# Shaping a minibinder against a fungal N-terminal domain

The target is a fungal N-terminal domain-containing protein from Physalacriaceae, and the sequence shown may be just one domain of it. Its binding site is a largely helical surface that mixes charged and nonpolar side chains.

Target sequence: MAEALGIVSSIITLIETSHTIVEYLKDVKEAPKERNKLSKELSTLEIHLGAMNQLTQIEDADDPWLATVQRLSGPFAQLDVLLKGLKKKLKPASDGIGKTKQRLLWKFSKESVEDALKKIERIKSLVIVAFQHDHV

Starting 90-residue minibinder: SKEARKKAIIAQLKAAIAKYDEIAEAAKKGELTKEETKAKLVEVLITITRLADEFHKLTLDDDDEEVDATMAEFKSLFKSIENLLGALAQ

Predicted complex (target, then binder):
Amino acid sequence: MAEALGIVSSIITLIETSHTIVEYLKDVKEAPKERNKLSKELSTLEIHLGAMNQLTQIEDADDPWLATVQRLSGPFAQLDVLLKGLKKKLKPASDGIGKTKQRLLWKFSKESVEDALKKIERIKSLVIVAFQHDHV
Amino acid sequence: SKEARKKAIIAQLKAAIAKYDEIAEAAKKGELTKEETKAKLVEVLITITRLADEFHKLTLDDDDEEVDATMAEFKSLFKSIENLLGALAQ
């Protein structure tokens, strides 16, 4: 019971952080190919995590589904660190320096974006496998 | 072909939207129990998550408006399902 509440809270936080990043990306003008790839990846991540959240809240606590979801707690923690880092790098500046800072961070973050995409895709694959295994 | 697969996925999304509308209307009319409504919504939810993943992988390098609109429709349908499932939990 308490473990299910903790994993659901983690999933909700990941969804919220991902959504915020997608919103920040709408204002990014530089590197549109990388921006679009990241936005698309995060959008599909939101869908998969959202589906997992809904199924977790519907299933009984003694369902093997909860055990499957709980095995993702490590990957989710890794994703949380990654997404919060991206959010910080993409956060609009309040004093007008943001375009210059975003270009520098975006240019530096181009390598980080590619690494982030790889990690996001890997974690999304784990979620998809969990879906296929338990909901045939 | 890639374009045929894209069209097939978009058609399946439209069918999923129509299925959602049917479920929501039947639930509103009292023709489905809460448990039946949840089961049918879960089936649609699983279907659209699979379709969204396939569509994303197929369109990874595409930057056209059709791709963006299709992904927005996936998100919109997911949000509708989430809202109705939330309403059933009350």

All structures here were computed, and every verdict on binding is a prediction from a modeled interface score, not a measurement. The binder faced the target with helices 2 and 3 and the loop between them. Each trial altered the best design so far, called the reference.

## Trial 1: A52K

A52K made the binder far less likely to bind, by the model. In helix 2, A52 had only grazed target T44 and I47, and with lysine no reliable pose emerged. A long, charged side chain may have been hard to accommodate there.

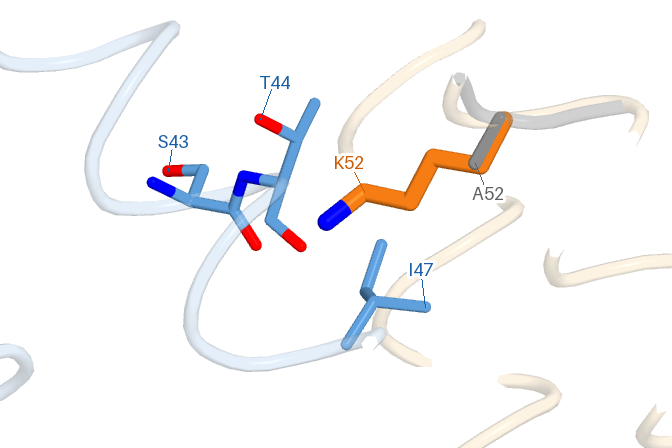
Binder A52K beside target S43, T44 and I47, with the old side chain gray, the new one orange and target residues blue. Only one of the repeated predictions is pictured each time, with dashes for its possible hydrogen bonds; the text counts only contacts that most of the models share.

## Trial 2: D62P + E82D

D62P + E82D was predicted to destabilize the complex severely. Loop residue D62 had formed a backbone hydrogen bond to target K40, while E82 in helix 3 lay against target Q54. Proline restricts the backbone and aspartate shortens the reach, so either could explain why the model found no convincing pose.

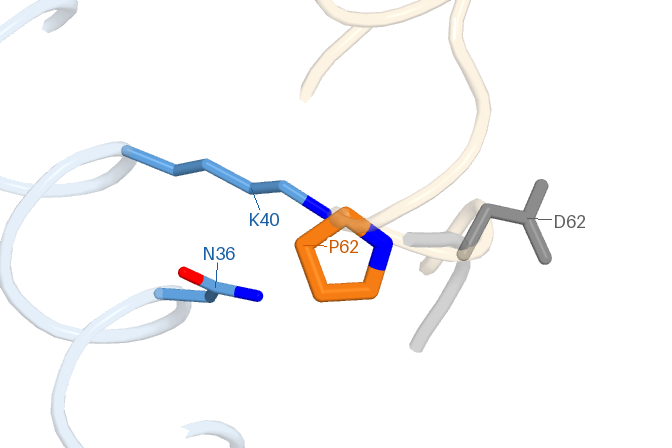
Binder D62P near target N36 and K40.

## Trial 3: D68L + M71K

By the score, D68L + M71K was far inferior. In helix 3, D68 had brushed target K40 and M71 had rested on target T44. The pair removed a negative charge and added a positive one near a target lysine, which may explain the lack of a dependable pose.

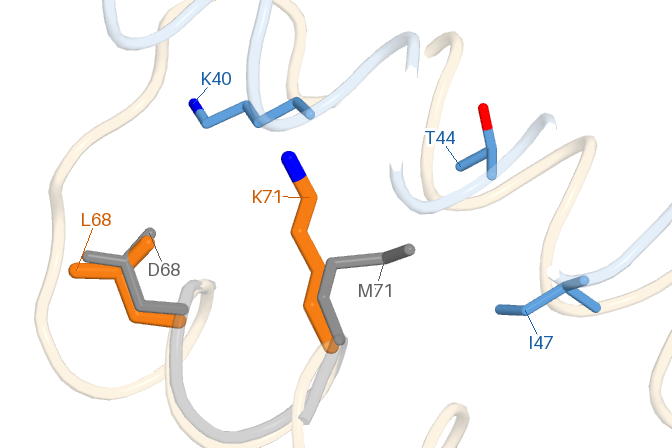
Binder D68L + M71K near target K40, T44 and I47.

## Trial 4: L45K

L45K was expected to hurt binding badly. L45 in helix 2 had packed against target A51 and L55, and the variant could not be placed with confidence. This nonpolar patch probably offered nothing to compensate for burying a charge.

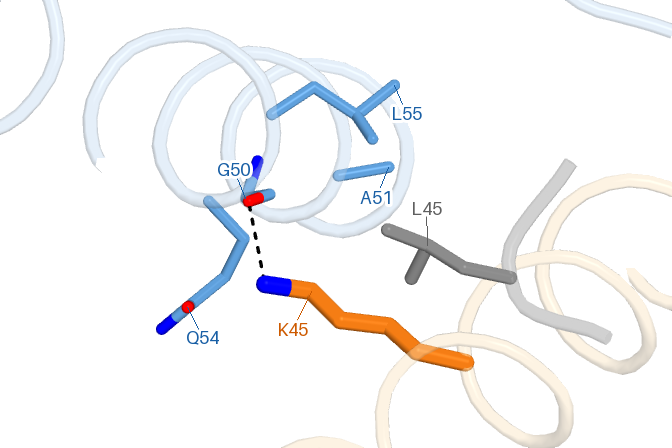
Binder L45K near target G50, A51, Q54 and L55.

## Trial 5: H56R + E82M

H56R + E82M was predicted to stabilize the complex and became the reference. H56 in helix 2 had touched target K40, E41 and T44, hydrogen bonding to E41. Arginine kept those neighbors and formed salt bridges with target E41 and E121, although it approached the like-charged target K124.

M82 retained the contact with target Q54 and added G50, where the missing side chain leaves room for a flexible nonpolar partner. Elsewhere, binder F78 gained target E46 and I47, while binder D63 lost its salt bridge to target K40. Neither change could take the credit alone.

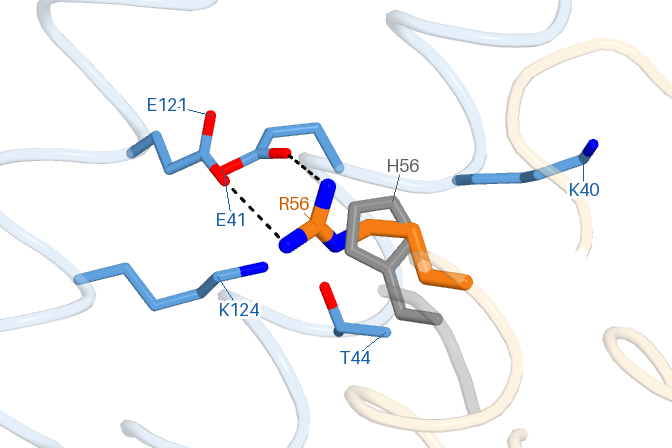
Binder H56R among target K40, E41, T44, E121 and K124.

## Trial 6: D53Y

With D53Y, modeled binding became far less likely. D53 in helix 2 had packed against target H48 and formed a salt bridge with target K124. The binder now adopted a different pose, with tyrosine against target L5, V8, S9 and I12 and a backbone hydrogen bond to target Q57. Losing the charge pair, or adding bulk, probably disfavored the original fit.

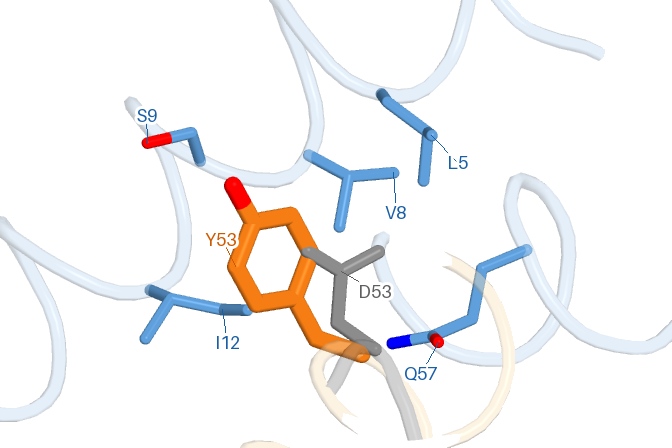
Binder D53Y with target L5, V8, S9, I12 and Q57.

## Trial 7: V42I

V42I was superior by the score and was carried forward. Both valine and isoleucine at this helix 2 position met target L55, so no new partner explained the gain. The extra carbon may simply have filled the nonpolar contact better.

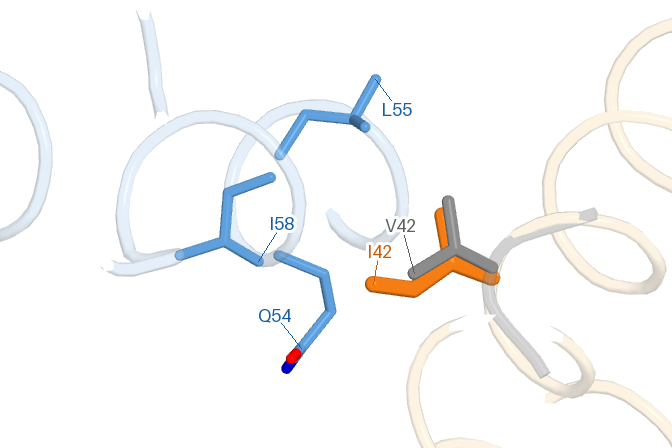
Binder V42I beside target Q54, L55 and I58.

## Trial 8: L45F

The model rated L45F much less likely to bind. Leucine had sat against target A51 and Q54 in the reference, whereas phenylalanine gave no trustworthy pose. Alongside L45K, this suggested that the position needed the right shape as well as nonpolar character.

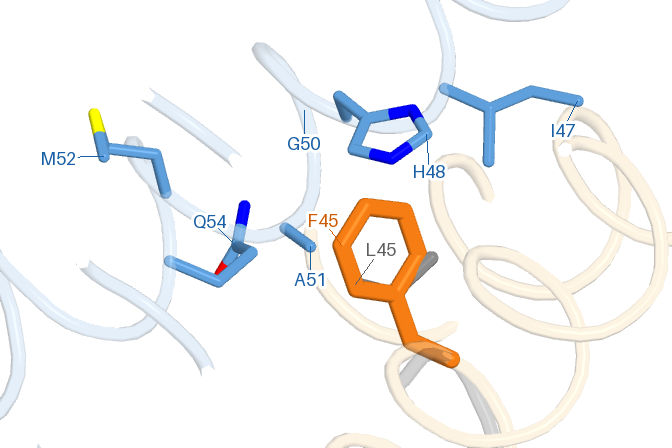
Binder L45F near target I47, H48, G50, A51, M52 and Q54.

## Trial 9: A52H + D53S

A52H + D53S was expected to hurt greatly. A52 had lightly touched target T44 and I47, and D53 had met target H48 and K124. No reliable pose remained. Serine could not preserve the salt bridge to K124, a plausible cause, though histidine's contribution was not separated.

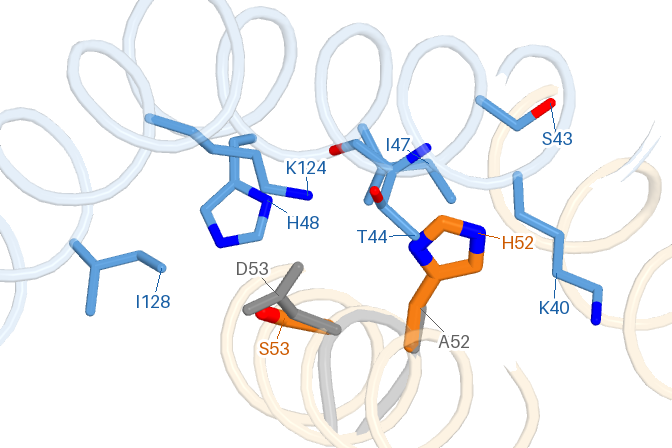
Binder A52H + D53S near target T44, I47, H48, K124 and I128.

## Trial 10: D53N + D63E

D53N + D63E scored far below the reference, with no confident placement. Asparagine kept roughly the shape of D53 but lacked its charge for target K124. Glutamate lengthened loop residue D63, which in this reference hydrogen bonded to target N36 and formed a salt bridge with target K40. Either could have been responsible.

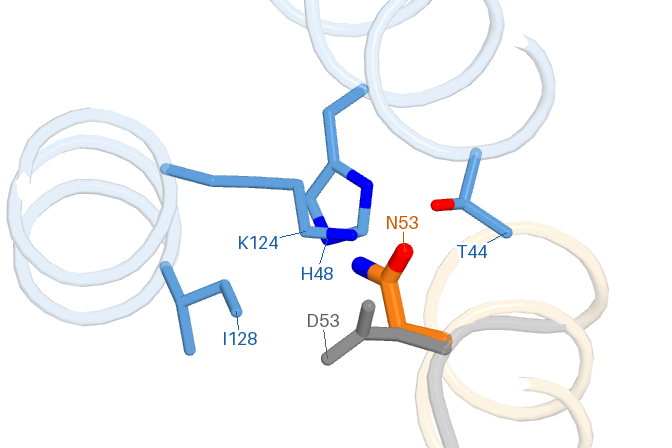
Binder D53N near target T44, H48, K124 and I128.

## Trial 11: D63E

D63E alone was predicted to destabilize the complex strongly. Glutamate gave up target N36 and K40 and lay against target K33 instead, despite a new salt bridge elsewhere between binder K75 and target E46. Side-chain length evidently mattered even with charge preserved. This also meant that trial 10 could not be blamed on D53N.

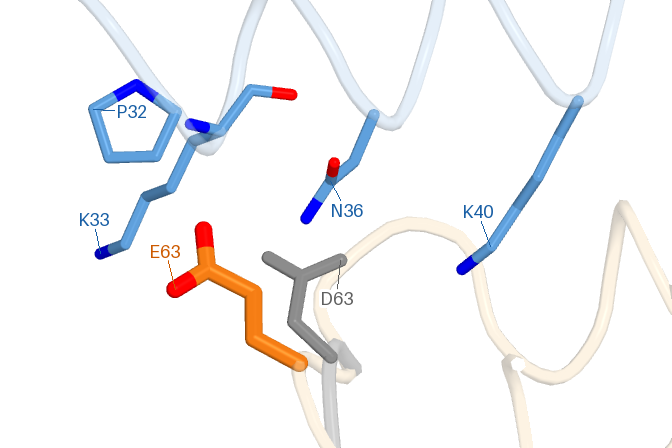
Binder D63E near target P32, K33, N36 and K40.

## Trial 12: L45R + I46A

L45R + I46A left the binder much less likely to bind, by the model, and without a credible pose. L45 had met target A51 and Q54, while its neighbor I46 covered target L55 and H135. Introducing a charge while trimming that packing probably undermined the nonpolar contact.

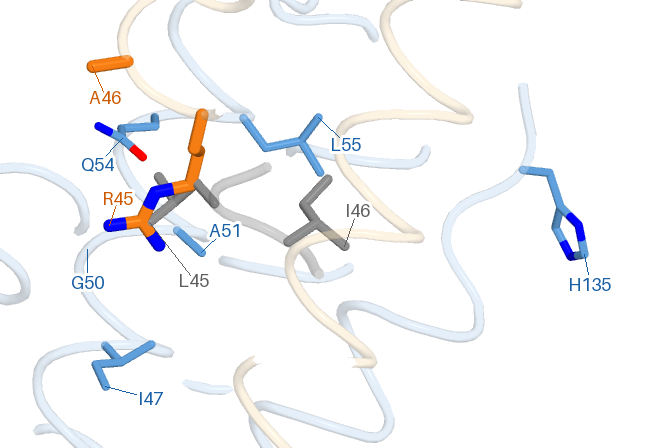
Binder L45R + I46A near target A51, Q54, L55 and H135.

## Trial 13: F74Q

F74Q was far inferior by the score. Both residues at this helix 3 position only skimmed target I47. Binder K75 lost target S43, but contacts were gained elsewhere, so the interface did not explain the drop. Phenylalanine may have supported the binder's own fold.

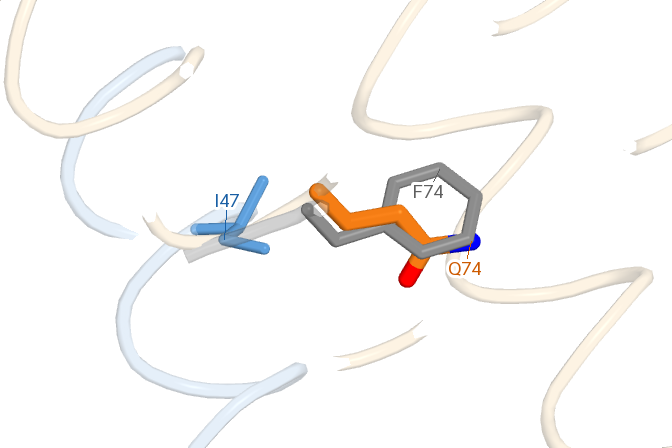
Binder F74Q beside target I47.

## Trial 14: I42Q + L85V

I42Q + L85V was expected to hurt. Q42 still touched target L55, and V85 in helix 3 still touched target Q54, but binder I46 lost its contact with L55. A polar amide and a shorter side chain may both have packed less well.

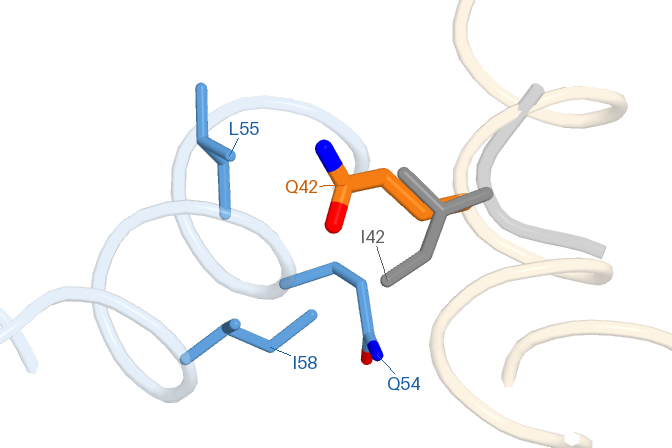
Binder I42Q beside target Q54, L55 and I58.

## Trial 15: A52H + R56S

A52H + R56S was more likely to bind, by the model, and became the reference. Where alanine had scarcely reached target T44 and I47, histidine packed against both and hydrogen bonded to target H48. Serine surrendered the salt bridges to target E41 and E121, but also removed a positive charge near target K124.

The pose shifted: binder L45 traded target Q54 for L55, T49 gained target F131, and D53 gained target I128. Binder I46 lost target L55, and K75 lost target S43. The smaller residue at 56 may have made room for histidine, so trial 9 could reflect either the loss of D53 or the presence of R56.

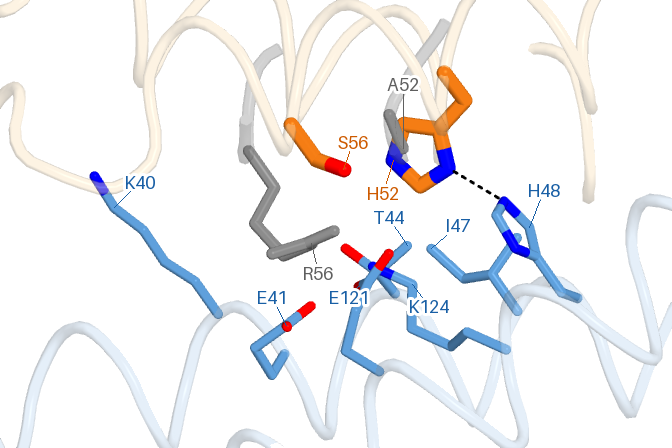
Binder A52H + R56S among target E41, T44, I47, H48, E121 and K124.

## Trial 16: I42L + F78R

A large destabilization was predicted for I42L + F78R, which had no dependable pose. I42 had contacted target L55 and I58, and F78 in helix 3 had covered target I47 and A51. Arginine on that nonpolar surface was the likelier culprit, though it was not tested alone.

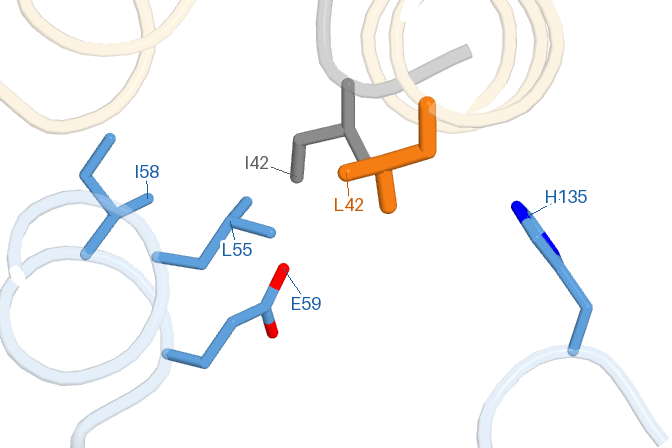
Binder I42L near target L55, I58, E59 and H135.

## Trial 17: I42V + M82H

I42V + M82H was about level by the score, so the reference stayed. Valine kept target L55 but lost I58. Histidine gave up methionine's contacts with target G50 and A51 while adding hydrogen bonds to target Q54. These polar gains may have offset the lost packing.

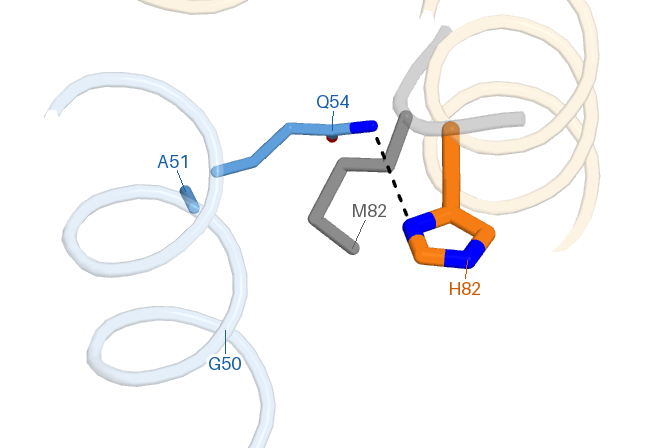
Binder M82H beside target G50, A51 and Q54.

## Trial 18: R50E + D62E

R50E + D62E made little predicted difference and was not kept. Position 50 in helix 2 touched target Q132 with either charge. E62 preserved the hydrogen bond to target K40, presumably because that bond used the backbone.

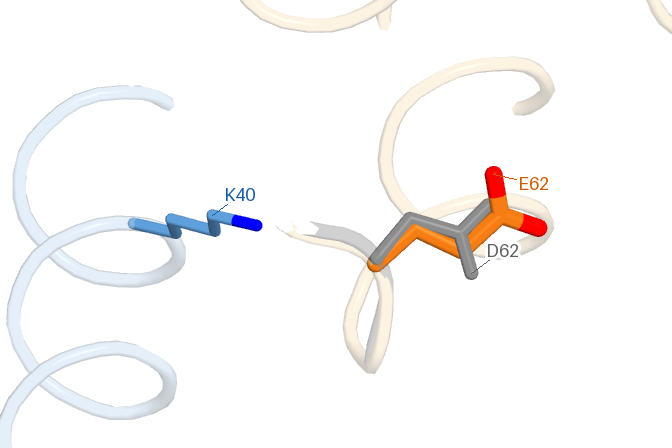
Binder D62E beside target K40.

## The resulting design

The best design came from trial 15 and carried V42I + A52H + H56S + E82M relative to the start. It was far superior to the start by the score, with a confidently predicted interface.

Final sequence: SKEARKKAIIAQLKAAIAKYDEIAEAAKKGELTKEETKAKLIEVLITITRLHDEFSKLTLDDDDEEVDATMAEFKSLFKSIMNLLGALAQ

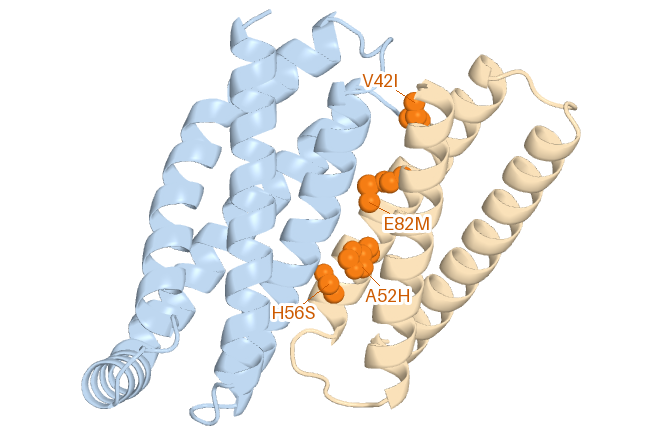
The final complex, with the target pale blue, the binder pale orange and side chains differing from the start as orange spheres.

## What this target wants

The predictions favored well-fitted nonpolar packing on target I47, A51, L55 and I58, supplied by binder I42, L45 and F78, with I46 against target H135. Near target Q54, binder position 82 accepted methionine, or histidine when paired with V42. Binder H52 with a small S56 suited the surface around target T44 and H48.

The model also favored aspartate at binder 53 for target K124, and at 63 for target K40, with the loop backbone hydrogen bonding to that same lysine. Binder positions 50 and 62 together tolerated glutamate.

The changes to avoid, by these predictions, were charge or an aromatic ring at binder 45, lysine at 52, tyrosine at 53, glutamate at 63 and glutamine at 74. Proline at 62 and positive charges at 71 or 78 were also suspect, although each appeared only alongside another change.